A minibinder against UTP18

Target, the UTP18 small subunit processome component from Percomorphaceae, possibly a single domain of it: QMKKCLHANSARPSEDKLTTVQFHPSAQVVMTAGMDRSISLFQLQVDGKTNPKIQSIHLERFPVHKARFSLDGETVIATSLRNKMFYLYDMMEGRVVPVHSVR

Starting binder, 82 residues: MEIYVVVVQVAGQLFPVAFKSSKSALKLLNKIKDEKLADFLSLQNSSGQEIGDYYVDDERKKSDEELVEEVKEIIEEVLEEQ

Backbone model:
């Protein structure tokens, strides 16, 4: 556990806070997501000077509380504390699908 | 083989850096943290363990452009030193 750098008048994390950093289960890809309503995917180059962003997804009115790859690595599941719905991102098709958990 | 990723967020930009050495990843994290250059820092390994997070709100007197350039410079230093 790392301590935050806090002052009495500035103890609050920004709305841009990342909430997810997760590795892809089989490819050298890392995902970041967070309160800025974005999910980003980066191609990792181990010990490399660059790790290019290969995808950026913005979810309207959906600060991301948790995002994770499916076990087969073909989809991303994103949830928010601000919404009962969730999103799926299909990595093969490049398509964002809103999902409502009704009934 | 484990891989370690440090994610640096500064001035709205993200700089993920991947290492096979935890020592190098920690060196990068600590240098950025000690110089208070980032809005957000994260270090994780490839098994999903979060090793550290860090936030800095209002202690920085440098321009966004200066912060980004210093972060890039430190990243290059750490990569070249390993």

The site combined hydrophobic side chains on the target's strands, including V21, F23, T32 and F42, with loops bearing L18 and the stretch from L44 to N51. The binder presented mainly its own strands to this surface. Every structure and every effect on binding described here came from computation, not experiment. Each mutant was made from, and compared with, the best design so far, called the baseline.

1. Q44L+D57H changed two binder positions. Q44, in strand 3, had packed against target V21 and hydrogen-bonded to its backbone, while loop residue D57 had no stable contact. The mutant was predicted to be about as able to bind as the baseline. L44 lay against target V21, Q22 and F23, and H57 reached target C5 and H7. The added packing may have offset the lost hydrogen bond. Neither mutation was kept.

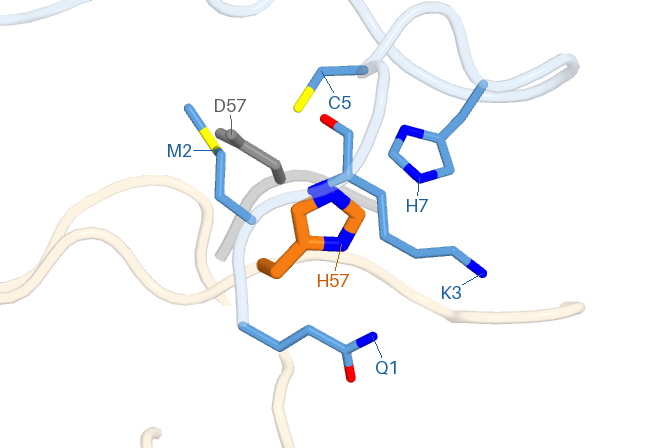
D57H near target C5 and H7, with the old binder laid onto the new pose; in all close-ups the old side chain is gray, the new one orange and the target's residues blue. The close-ups each come from a single predicted structure, whose polar contacts are dashed; only those that persist from model to model count as bonds in the text.

2. L14I altered a strand 2 residue that had rested on target F42. It rendered the binder far more potent in the model. I14 kept F42 and added target L18, while binder Q9 gained contact with L18 and binder F40 with V21. Isoleucine branches close to the backbone and favors strands, which probably helped it fit between these hydrophobic groups. This mutant became the baseline.

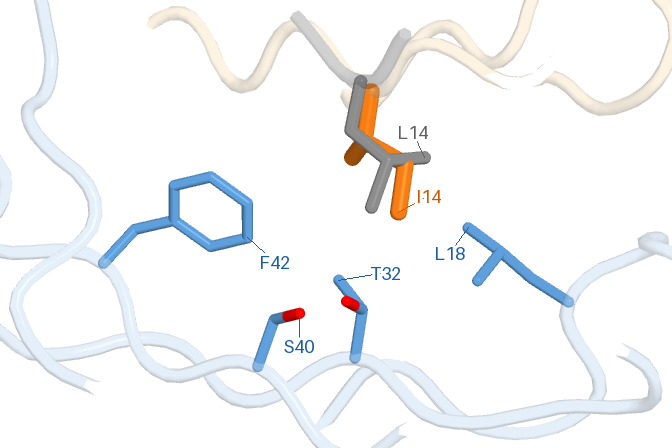
L14I with target L18, T32 and F42.

3. Q44R replaced the glutamine that packed and hydrogen-bonded at target V21. It made little difference to predicted binding. Arginine preserved both interactions and also touched target F23, but its charge found no partner, so it apparently offered little that glutamine did not. The baseline stood.

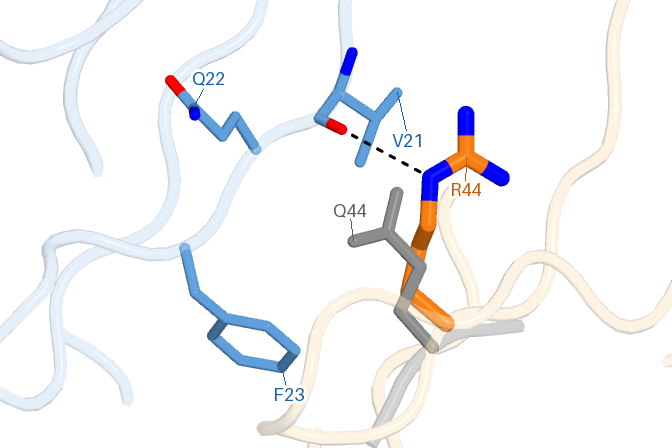
Q44R with target V21, Q22 and F23.

4. K20P changed a loop residue that had leaned on target V46 and hydrogen-bonded through its backbone to target D47. Computed affinity dropped sharply. P20 still touched V46, but the hydrogen bond vanished, as did the contacts of binder A18, L79 and Q82 with D47. Proline lacks an amide hydrogen and restricts the backbone, and either property could have disrupted this cluster. It was discarded.

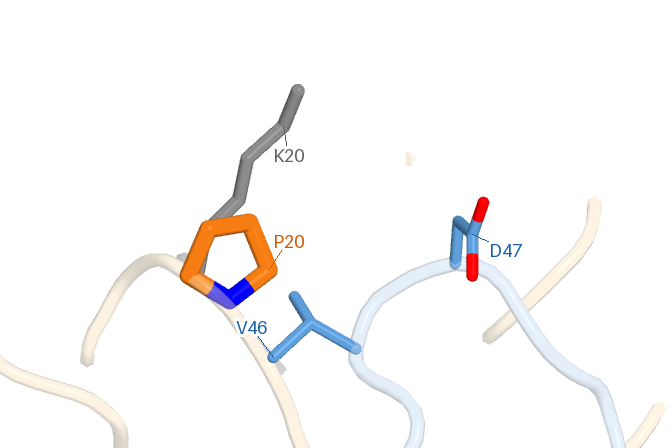
K20P with target V46 and D47.

5. S46G removed a small loop side chain that had sat against target F23. Predicted affinity showed a steep decline from the baseline. G46 made no lasting contact, and the binder shifted on the target. Loss of the side chain, together with glycine's flexibility, may have loosened the loop. Serine was retained.

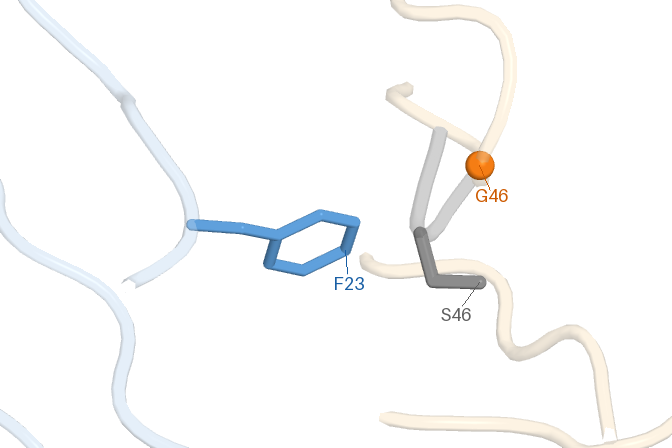
S46G with target F23.

6. V5L+S46I enlarged two residues beside target F23; V5, in strand 1, had also touched target L44. Modelled binding deteriorated. Both new side chains met F23, but L5 exchanged L44 for target V30 and the binder moved. Crowding around the aromatic ring was plausible, although neither mutation could be blamed alone. The pair was dropped.

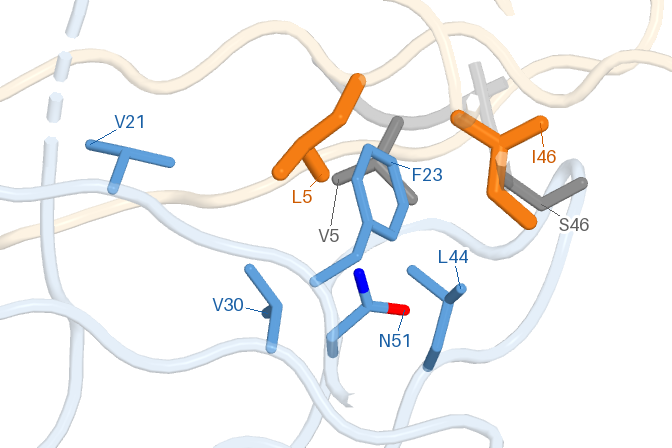
V5L+S46I with target F23, V30 and L44.

7. K20L+D58H altered two loops. K20 had contacted target V46 and, through its backbone, D47; D58 had touched target S10. The mutant was expected to be far less able to bind. L20 kept V46 but lost the hydrogen bond to D47, H58 only grazed target A11, and binder I3 left target F23. The missing hydrogen bond echoed K20P, though D58H may have contributed. Neither was adopted.

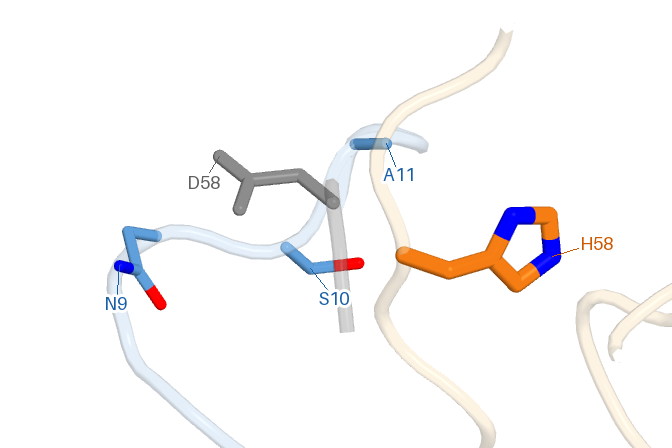
D58H with target N9, S10 and A11.

8. S46A took only the hydroxyl from the serine beside target F23. It left the binder much less potent in the prediction. A46 still packed against F23, so the contacts did not explain the loss. Serine's hydroxyl may have supported the loop's shape, a role that neither glycine nor a hydrocarbon side chain could fill. The baseline was unchanged.

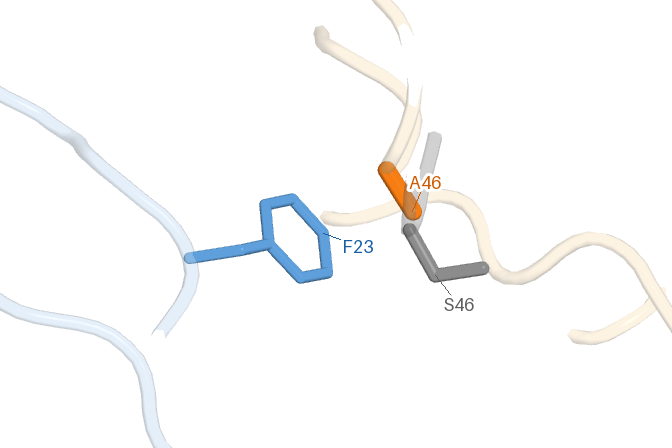
S46A with target F23.

9. V5A+Q44T shortened two strand residues. V5 had packed against target F23 and L44, and Q44 had packed and hydrogen-bonded at target V21. Together the mutations helped predicted binding. A5 kept only F23, T44 lightly touched V21 and F23, and binder I3 gained target Q28. Smaller side chains may have let the surfaces settle together, but the two effects were not separated. Both entered the baseline.

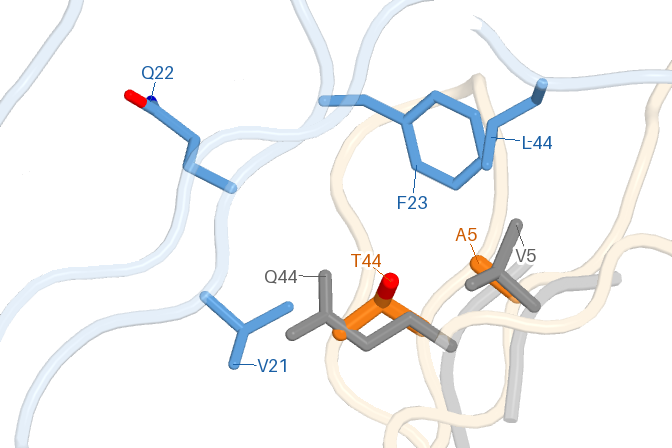
V5A+Q44T with target V21, F23 and L44.

10. F19T replaced a strand 2 residue that had only brushed target V46 and D47. Computed affinity was essentially flat. Threonine was equally peripheral; binder P16 gained packing with target N51, while binder L79 lost target K49. The aromatic ring seemed to contribute little to recognition, and the mutation was not carried forward.

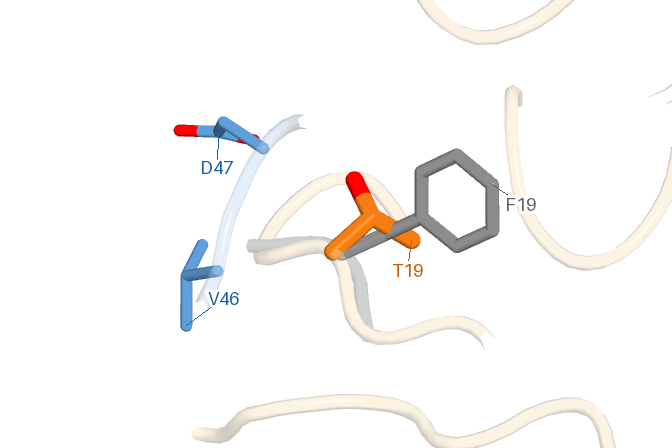
F19T with target V46 and D47.

11. Y4F+F40D changed Y4, in strand 1, which had scarcely reached target F23, and F40, in strand 3, which had covered target L18 and V21. Predicted affinity fell far below the baseline. F4 remained marginal. D40 formed a salt bridge with target K4 and a hydrogen bond to the L18 backbone, but the binder shifted and its Q9 and I14 lost contacts with L18. The polar gains probably could not replace the ring's hydrophobic packing, although Y4F was not tested alone. Both were discarded.

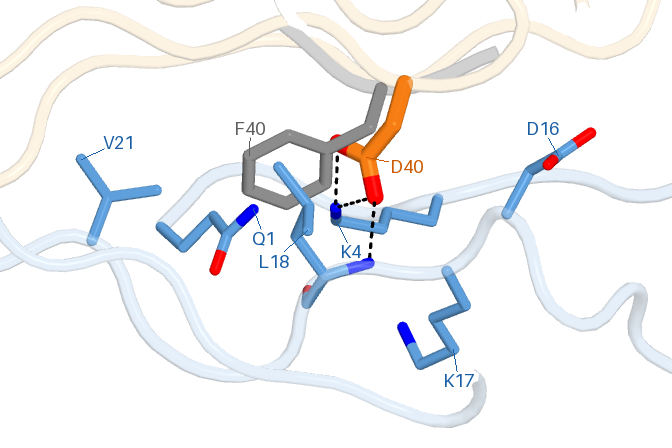
F40D with target K4, L18 and V21.

12. V17Q+D53A altered two residues with little contact: V17, in strand 2, had skimmed target N51, and D53, in strand 4, target Q1. Modelled binding improved. Q17 hydrogen-bonded to the backbone of target G48, and the backbone of A53 bonded to target H7 and to the backbone of target A8. Glutamine offered a polar group with reach, while alanine may have let the main chains approach; either could have driven the gain. The pair joined the baseline.

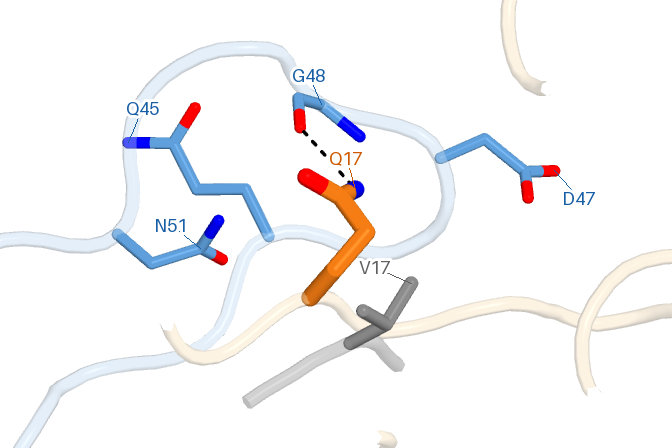
V17Q with target D47, G48 and N51.

13. F40L exchanged the ring over target L18 and V21 for a smaller hydrophobic group. The mutant was predicted to be less able to bind. L40 reached only L18, the binder shifted, and its T44 lost target F23, although its S42 picked up V21. As with aspartate, the side chain apparently could not span the patch that phenylalanine covered. F40 stayed.

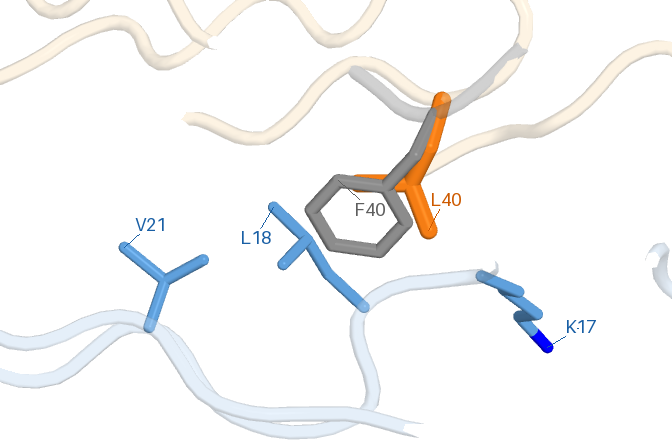
F40L with target K17, L18 and V21.

14. K20F revisited the loop residue whose backbone bonded to target D47. The binder remained about equally potent in the model. F20 preserved that hydrogen bond and packed against target V46. Comparison with the proline and leucine mutants suggested that the backbone interaction mattered more than lysine's charge. The baseline kept K20.

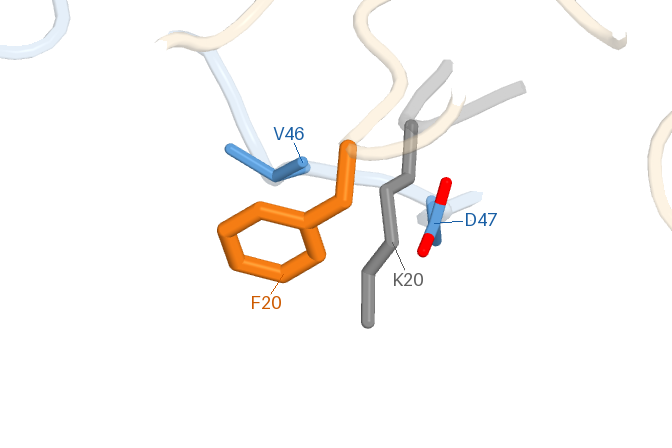
K20F with target V46 and D47.

15. Q9N shortened a strand 1 residue that had hydrogen-bonded to the backbones of target D16 and L18 and packed against target K17 and L18. Predicted binding hardly changed. N9 retained the D16 bond and the L18 packing. Binder F40 lost target V21, while binder D39 gained target D16. The shorter amide seemed sufficient, and the V21 contact alone evidently did not account for the value of F40. Q9 was retained.

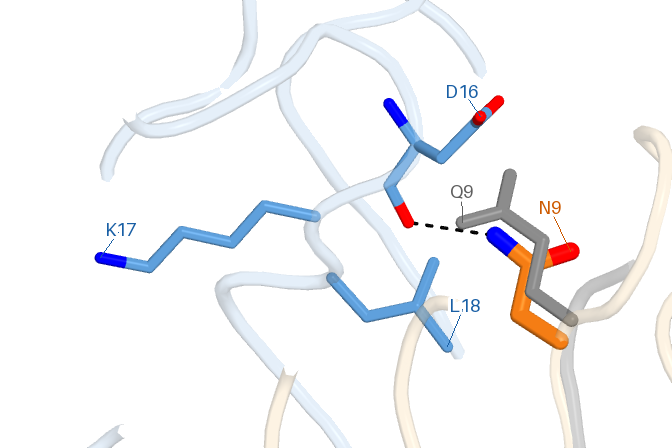
Q9N with target D16, K17 and L18.

16. D39G+Y55H changed two residues, in strands 3 and 4, that had rested on target K17; Y55 had also hydrogen-bonded to the backbone of target L18. Computed affinity stayed roughly level. Both replacements made only glancing contact and the binder shifted. Its Q9 traded its former hydrogen bonds for new ones to target D36 and the K17 backbone, which may have compensated. Neither mutation was kept.

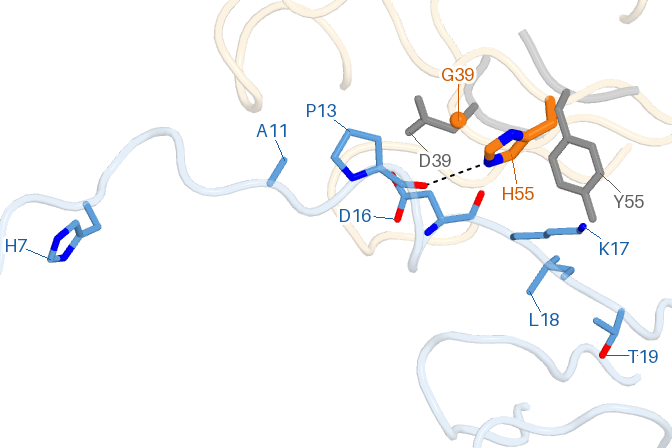
D39G+Y55H with target D16, K17 and L18.

17. I3V+I14L replaced two isoleucines. Loop residue I3 had touched target F23, Q28 and V46, and I14 had packed against target L18, T32 and F42. Predicted affinity declined. V3 lost Q28, L14 lost T32, and binder Q9 came away from target K17 and L18 as the binder moved. The result agreed with the earlier preference for isoleucine at position 14, though I3V may have shared in the loss. Both isoleucines stayed.

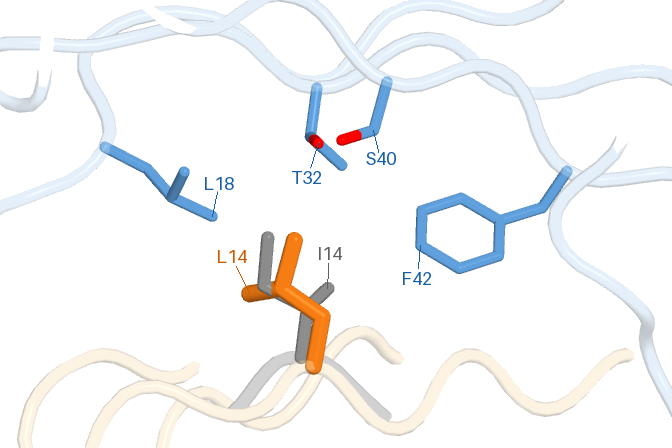
I14L with target L18, T32 and F42.

18. S46L+A53E replaced the serine against target F23 and the alanine whose backbone bonded to target H7 and A8. Modelled binding weakened. L46 still met F23, but E53 made no persistent contact. Like aspartate before it, an acidic residue at position 53 lacked those backbone bonds, and position 46 again lacked its hydroxyl. Either change could have been responsible, and the pair was dropped.

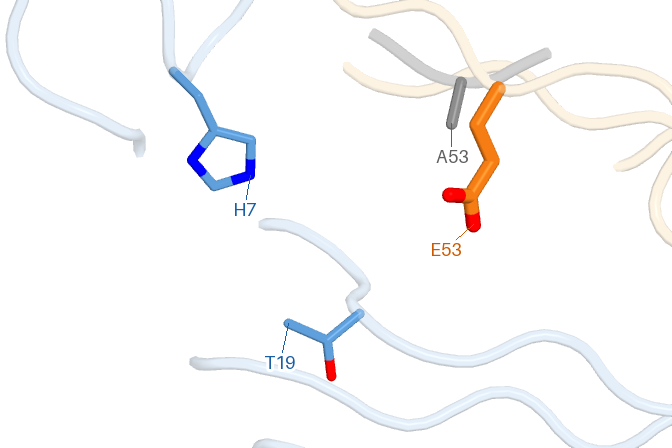
A53E with target H7 and T19.

19. Y54F removed the hydroxyl from a strand 4 residue that had packed against target A8. The mutant was predicted to be about as able to bind as the baseline. F54 lay against target C5 instead, suggesting that the ring could change partners and that the hydroxyl mattered little. Y54 was retained.

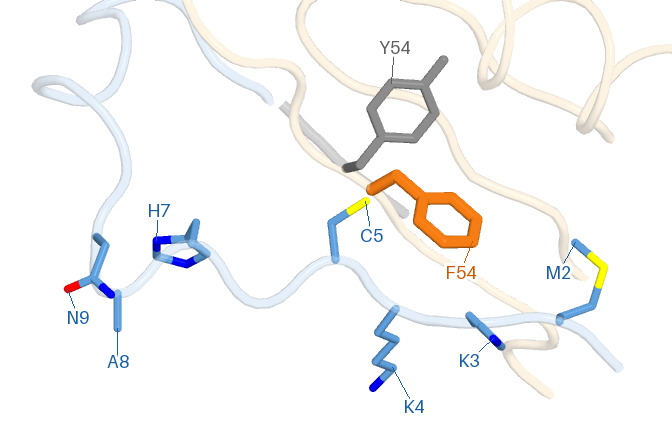
Y54F with target C5, H7 and A8.

The best design overall was mutant 12, which carried V5A+L14I+V17Q+Q44T+D53A. It was predicted to bind far better than the starting binder, with a confidently modelled interface.

Final binder: MEIYAVVVQVAGQIFPQAFKSSKSALKLLNKIKDEKLADFLSLTNSSGQEIGAYYVDDERKKSDEELVEEVKEIIEEVLEEQ

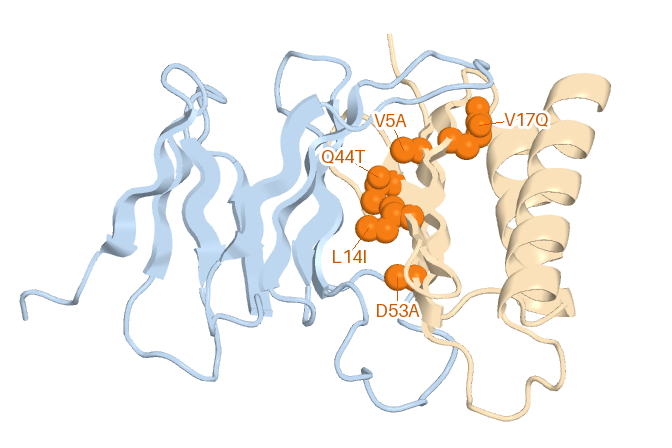
The final complex, with the target pale blue, the binder pale orange and the side chains that differ from the start as orange spheres.

For this target, the predictions favored well-fitted hydrophobic packing bordered by backbone hydrogen bonds. Binder position 14 preferred isoleucine against target L18, T32 and F42, and position 40 preferred phenylalanine over target L18 and V21. Around target F23, the favored binder residues were serine at 46 and the small pair A5 and T44, with I3 alongside. At the edges, binder Q17 and A53 were favored together, bonding to target G48 and to target H7 and A8, respectively. Binder position 20 accepted lysine or phenylalanine, both of which preserved the backbone bond to target D47.

Binder positions 9, 19, 39, 54 and 55 tolerated the replacements tried, and extra contacts alone did not ensure a predicted gain. The changes to avoid, according to the predictions, were proline at 20, leucine at 14, a smaller or charged side chain at 40, loss of the serine at 46 and, less certainly, an acidic residue at 53.